# Fitting a minibinder to a HicB-like antitoxin

How does a small protein grip a surface that is both greasy and negatively charged? That is the problem posed by our target, a HicB-like antitoxin domain-containing protein from the Terrabacteria group. One of its helices displays a phenylalanine and small alanines among acidic side chains, while a neighboring loop and strand offer backbone groups for hydrogen bonding.

Target sequence: MRYTVVIEKGETSYGAYVPDLPGCIAVGETLEEVKTLIAEAIEFHLEAILEDGLPIPQPTSIAHEVEVLN

Starting binder, 91 residues: QNVRIIDGNQPPLYIGSYIFFAMRAALSGSPQKLIFVTDDATVEVEIEKENGELKVKMEYEIKRDTESARRLVETVEKTLRRGERFFRRKQ

Folding the sequences together gives this model.
Amino acid sequence: MRYTVVIEKGETSYGAYVPDLPGCIAVGETLEEVKTLIAEAIEFHLEAILEDGLPIPQPTSIAHEVEVLN
Amino acid sequence: QNVRIIDGNQPPLYIGSYIFFAMRAALSGSPQKLIFVTDDATVEVEIEKENGELKVKMEYEIKRDTESARRLVETVEKTLRRGERFFRRKQ
Repeated sequence: MRYTVVIEKGETSYGAYVPDLPGCIAVGETLEEVKTLIAEAIEFHLEAILEDGLPIPQPTSIAHEVEVLN
Repeated sequence: QNVRIIDGNQPPLYIGSYIFFAMRAALSGSPQKLIFVTDDATVEVEIEKENGELKVKMEYEIKRDTESARRLVETVEKTLRRGERFFRRKQ
């Protein structure tokens, strides 16, 4: 099972969020760090959902890129 | 001291995210204090690293004994227990 992650590059850090898991976020100083942190955050949140007896949100979001010409 | 005042009316997943991030920061040596506030209750959480493991302290004040107040306290407590287990397993 794969969740789409959106990574936002800032001036001093990277932020990540998961469209299909609202509130599942991470912040890291590097791209590799934020990738690690959001993967841990996803695991933590899915375990909490399961322990509460709730259905796992299905990964329905897809990332699409559009080239914009200058 | 890093203190965050947070709207406690958020869904449990958002409360979980604040706690997860605070636990990561505490394990990196940055003690955290989170204060979840609603009209009905205030829940205060202190998170730090002691002897290489998370040390968590929770205090709360019930302003009005409502289902909302009880749910906030329960959600925070359950999330703290989950986080302690989660990070212990990852070390």

All structures and binding effects here are computed, and none has been measured.

In the starting model, binder helix 1 places L13 against target H45, Y14 and S17 at the target loop around G23, and F20 against target E40, A41 and F44. Its R24 pairs with target E40. Binder helix 2 rests R82 and F86 on target F44, while its lysines and arginines form salt bridges with the surrounding acids.

Each mutant carries one swap in the binder and is compared with the baseline, the best design so far.

## R85E

What does R85E do to affinity for the target? It is predicted to leave it about the same.

R85, on binder helix 2, forms a salt bridge with target E51. Glutamate makes no lasting contact there, but binder R81 now pairs with E51, which may compensate for the charge reversal. The baseline keeps R85.

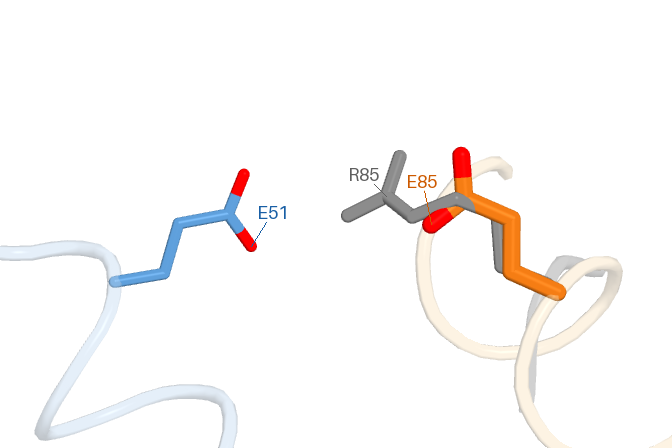
R85E beside target E51, with the old side chain in gray, the new one in orange and the target in blue. These views use one predicted model apiece and draw its polar contacts as dashes; the text goes by what most predictions agree on, which may be fewer bonds.

## G83D

Is G83D likely to reinforce the interaction? No, it is predicted to undermine it severely.

G83, on binder helix 2, only grazes target F44. With aspartate, the binder has no reliable modelled placement. A plausible reason is that a charged side chain fits poorly so near an aromatic ring on an already acidic surface. Glycine stays.

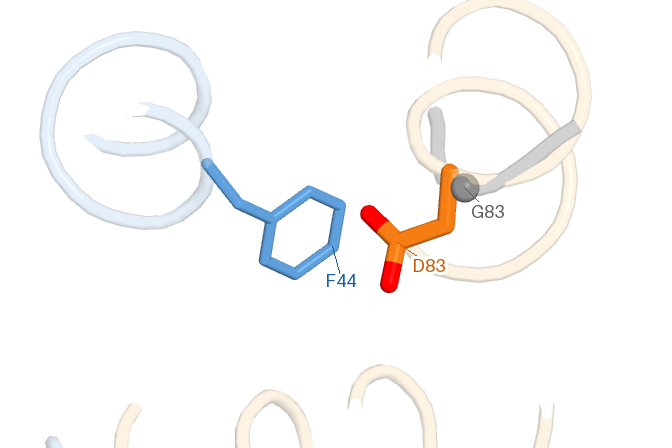
G83D laid onto the baseline's pose, with target F44.

## G16H

In which direction, if any, does G16H move binding? Predicted binding shows no clear shift.

G16, on binder helix 1, lies just within reach of target F44 and H45. Histidine extends far enough to rest against H45, so there appears to be room for a side chain, although this one brings no benefit. The swap is not kept.

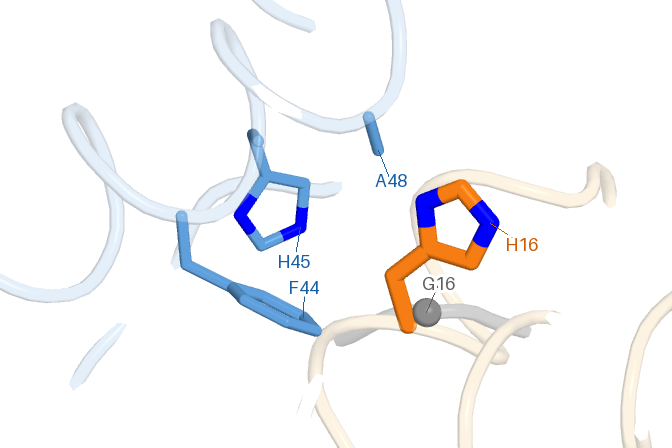
G16H with target F44, H45 and A48.

## E84I

How does E84I change binding? It leaves computed binding essentially as is.

Neither glutamate nor isoleucine at this position on binder helix 2 keeps in contact with the target. A hydrophobic side chain presumably adds little without a partner surface to cover. The baseline is unchanged.

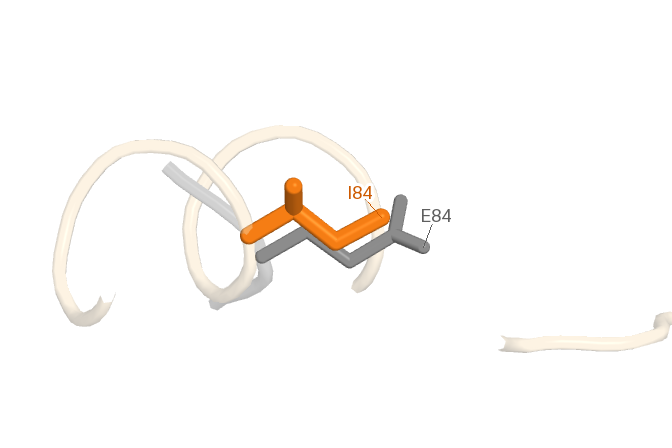
E84I, with no target residue near enough to draw.

## F87Y

Gain, loss or no change from F87Y? A predicted loss.

F87, on binder helix 2, brushes target E40. Tyrosine adds a hydrogen bond to that glutamate, and binder R24 also settles against it. These added contacts do not explain the loss, but they show that a new hydrogen bond need not improve a design. F87 is retained.

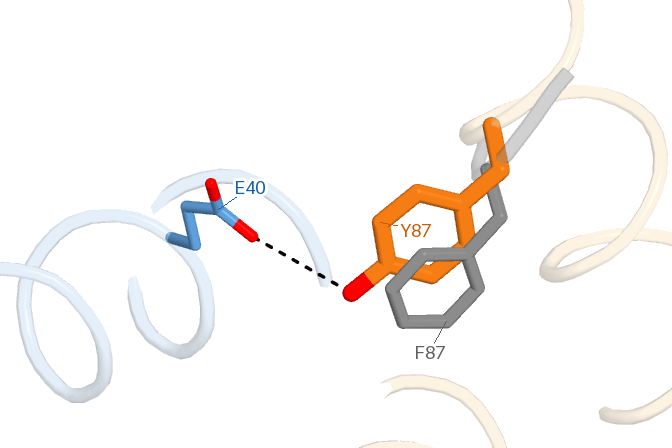
F87Y next to target E40.

## S17L

What happens to affinity with S17L? It is expected to stay roughly level.

S17, on binder helix 1, hydrogen-bonds to the backbone of target G23. Leucine gives up that bond and leans on target I25 in the strand. The polar and hydrophobic contacts may be of similar worth, and the baseline keeps serine.

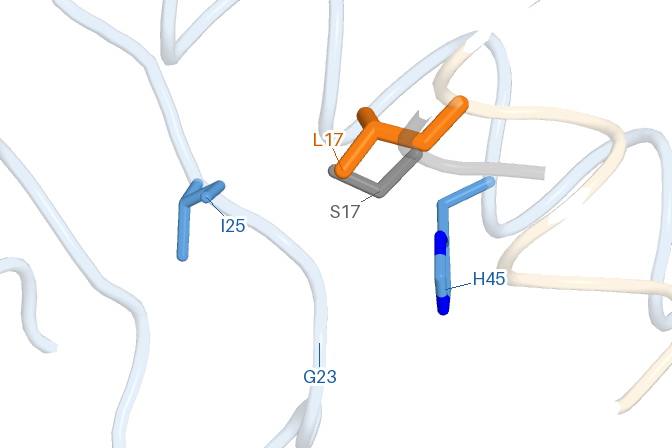
S17L among target G23, I25 and H45.

## F20L

Should we expect F20L to reinforce the interaction? Yes, the prediction is for stronger binding.

F20, on binder helix 1, lies against target E40, A41 and F44. Leucine keeps the hydrophobic partners, A41 and F44, and lets go of E40. Elsewhere, binder S17 now meets target I25, and binder F87 closes onto target E40. The smaller side chain may let both helices seat more snugly. F20L is carried into the new baseline.

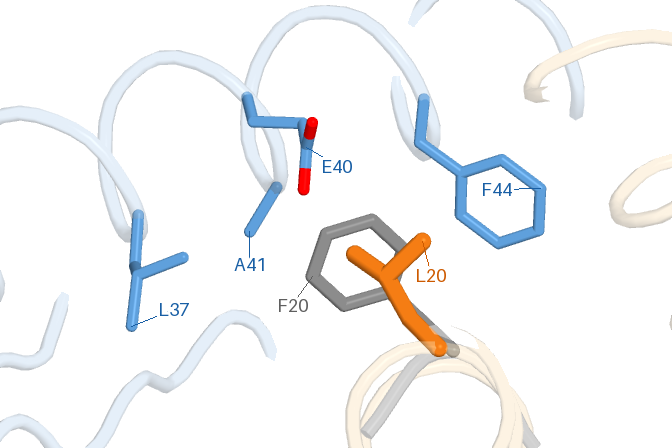
F20L with target L37, E40, A41 and F44.

## F86K

Which way, if either, does binding go with F86K? Downward: predicted binding deteriorates.

F86, on binder helix 2, spreads across target E40, E43 and F44, whereas lysine holds only F44. Binder R82 shifts onto target E47, losing its packing with E51 and its salt bridge to D52, and binder F87 leaves target E40. A backbone hydrogen bond gained between binder L13 and target H45 does not make up the difference. Even among acids, a broad ring seems more useful here than another positive charge, and F86 stays.

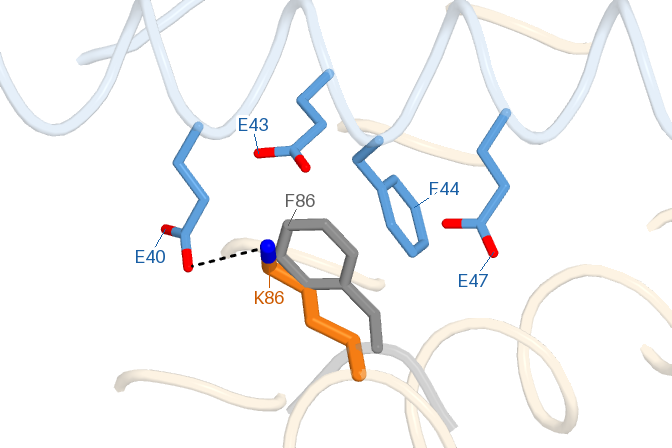
F86K facing target E40, E43, F44 and E47.

## R82Y

What does R82Y do to binding? It sharply erodes predicted binding.

R82, on binder helix 2, lies along target F44, A48 and E51 and forms salt bridges with E51 and D52. The tyrosine mutant yields no trustworthy arrangement of the complex. Arginine probably suits this boundary between greasy and acidic surface because it combines a hydrocarbon stem with a positive tip. The baseline keeps it.

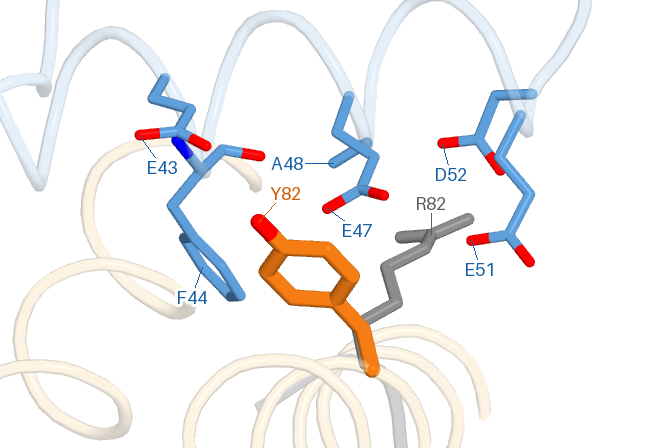
R82Y superimposed on the baseline's pose, with target E43, F44, E47, A48, E51 and D52.

## T79Y

Does T79Y bring a gain, a loss or no change? No real change is predicted.

T79, on binder helix 2, touches target F44. Tyrosine reaches target A48 as well, but packing is lost between binder L13 and target L21 and between binder R82 and target E51. The local gain may be cancelled by those losses. Threonine remains.

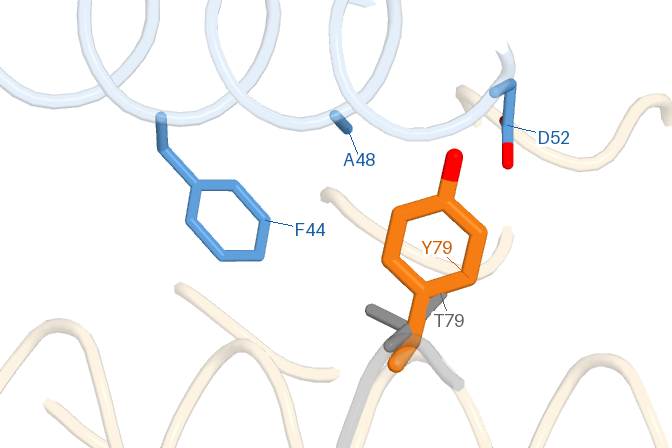
T79Y near target F44, A48 and D52.

## L13E

What does L13E do to affinity? In the model, very little.

In this baseline, L13 on binder helix 1 sits against target L21, P22, G23 and H45. Glutamate only skims P22, G23 and H45, and binder T79 loses contact with target F44. That this is tolerated suggests the leucine's packing contributes less than its extent implies. The swap is set aside.

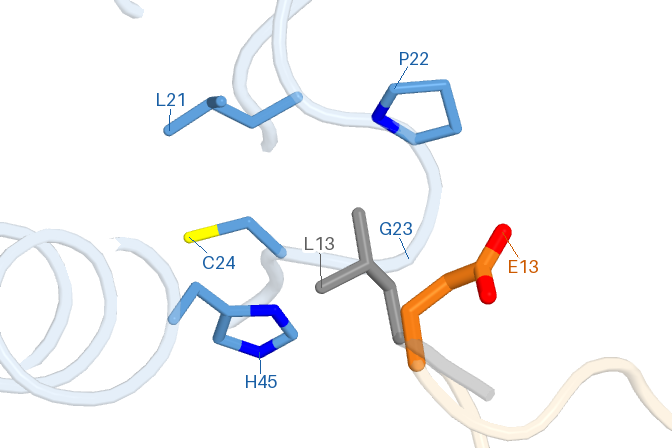
L13E with target L21, P22, G23, C24 and H45.

## R24L

Is the interaction likely to be strengthened by R24L? No, it is predicted to be much weaker.

R24, on binder helix 1, rests on target L37 and forms a salt bridge with target E40. Leucine cannot pair with an acid, which may account for the drop, though the mutant's position on the target is too uncertain to read contacts from. Arginine is kept.

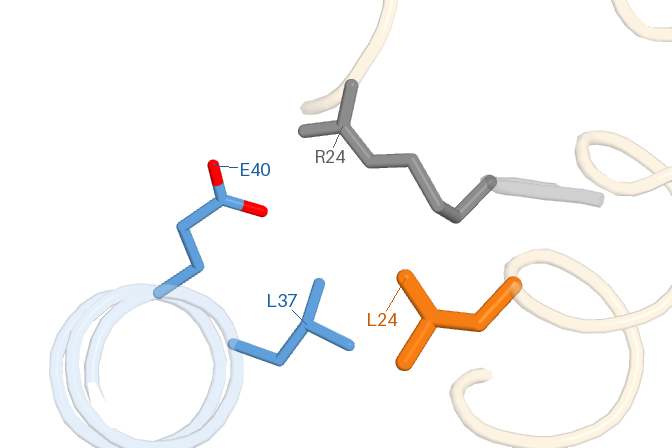
R24L placed onto the baseline's pose, with target L37 and E40.

## F87Y with L20 in place

Does F87Y move binding up or down now that the binder carries L20? Neither: predicted binding holds about steady.

F87 on binder helix 2 now packs against target E40, and tyrosine again hydrogen-bonds to that residue. The same swap was unfavorable alongside F20, so its effect depends on the background, although it helps in neither. The baseline retains phenylalanine.

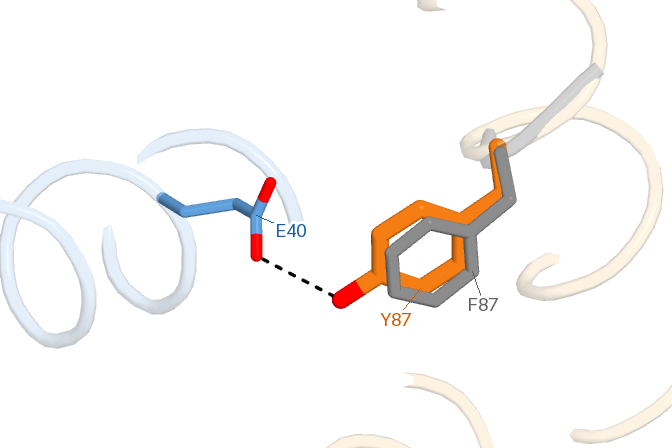
F87Y in the L20 background, beside target E40.

## L13Q

How does binding respond to L13Q? It is computed to stay much as it is.

Like glutamate, glutamine at this helix 1 position makes only glancing contact with target P22, G23 and H45, where leucine packed. Binder Y14 also slips off target P22, and binder T79 off target F44. Again, a large hydrophobic side chain looks dispensable here. The baseline stands.

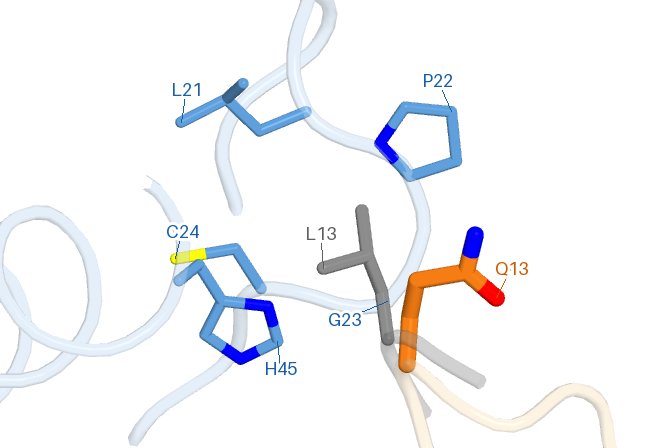
L13Q alongside target L21, P22, G23, C24 and H45.

## L13P

Gain, loss or no change from L13P? A predicted gain.

Of leucine's target partners, L21, P22, G23 and H45, proline keeps only G23, so the contacts do not explain the improvement. Simply removing leucine is unlikely to be the cause, since glutamate and glutamine did not help. Proline restricts the backbone and is often well accommodated near the start of a helix, so it may steady this end of binder helix 1. L13P joins F20L in the baseline.

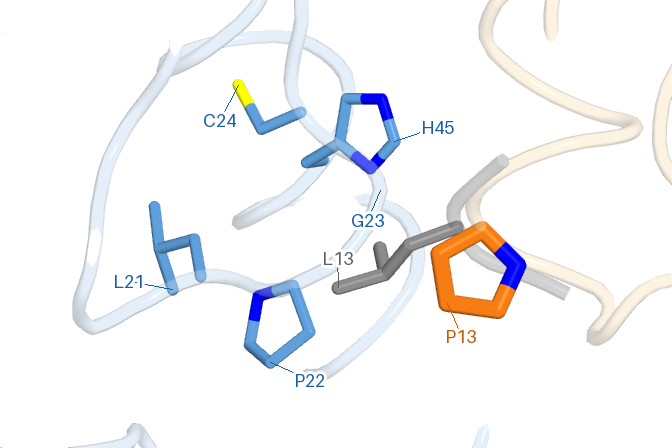
L13P at the target loop of L21, P22, G23 and C24, with target H45.

## G16L

In which direction, if any, does G16L shift binding? Upward: predicted binding improves.

G16 on binder helix 1 hardly reaches target F44, while leucine nestles against both F44 and H45. It probably fills a gap with hydrophobic surface. Histidine, tried on an earlier baseline, engaged only H45, which suggests that covering F44 matters, though the backgrounds differ. G16L is carried forward with L13P and F20L.

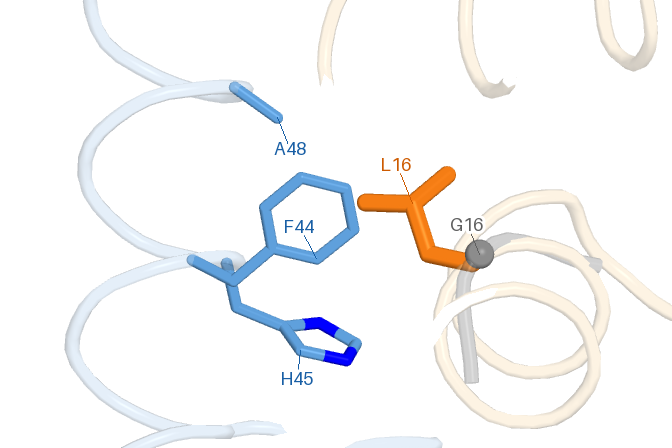
G16L with target F44, H45 and A48.

## S17F

What does S17F do to affinity for the target? It is predicted to reduce it greatly.

In this baseline, S17 on binder helix 1 hydrogen-bonds to target H45 and to the backbone of target G23 and I25, and also packs against I25. Phenylalanine keeps only the packing, and a contact gained between binder R24 and target L37 does not rescue it. Leucine was tolerated earlier, when serine bonded only to G23, so the penalty may reflect the richer network now being lost, the bulk of the ring, or both. Serine stays.

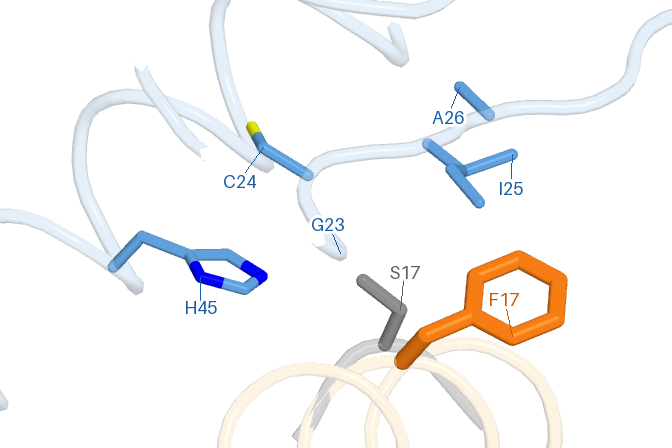
S17F among target G23, C24, I25, A26 and H45.

## L13P/G16L/F20L

The best design overall is L13P/G16L/F20L. It is predicted to bind far better than the starting binder, and its interface is modelled with confidence.

Final sequence: QNVRIIDGNQPPPYILSYILFAMRAALSGSPQKLIFVTDDATVEVEIEKENGELKVKMEYEIKRDTESARRLVETVEKTLRRGERFFRRKQ

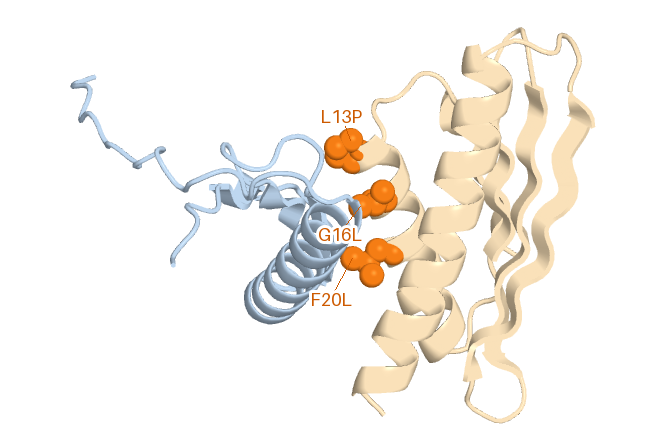
The whole final complex, with the target in pale blue, the binder in pale orange and the side chains changed by L13P/G16L/F20L as orange spheres.

## What does this target want from a binder?

The predictions favor well-fitted hydrophobic cover over target F44, supplied by binder L16, L20, T79, F86 and the stem of R82. Size matters in both directions: leucine is preferred to glycine at binder position 16 and to phenylalanine at position 20.

Around that center, they favor arginine at binder position 24, facing target E40, and at position 82, facing target E51 and D52. Binder K78, R85, R89 and K90 add further salt bridges, though R85 appears replaceable and the others are untested. Beside the target loop, the preference is for proline at binder position 13 and a small hydrogen-bonding serine at position 17.

On the binder, the predictions argue against aspartate at position 83, phenylalanine at 17, lysine at 86, and trading the arginines at 24 and 82 for leucine and tyrosine, respectively. Tyrosine at 87 is neutral at best. An added contact or charge seems to help only when the side chain also fits its place.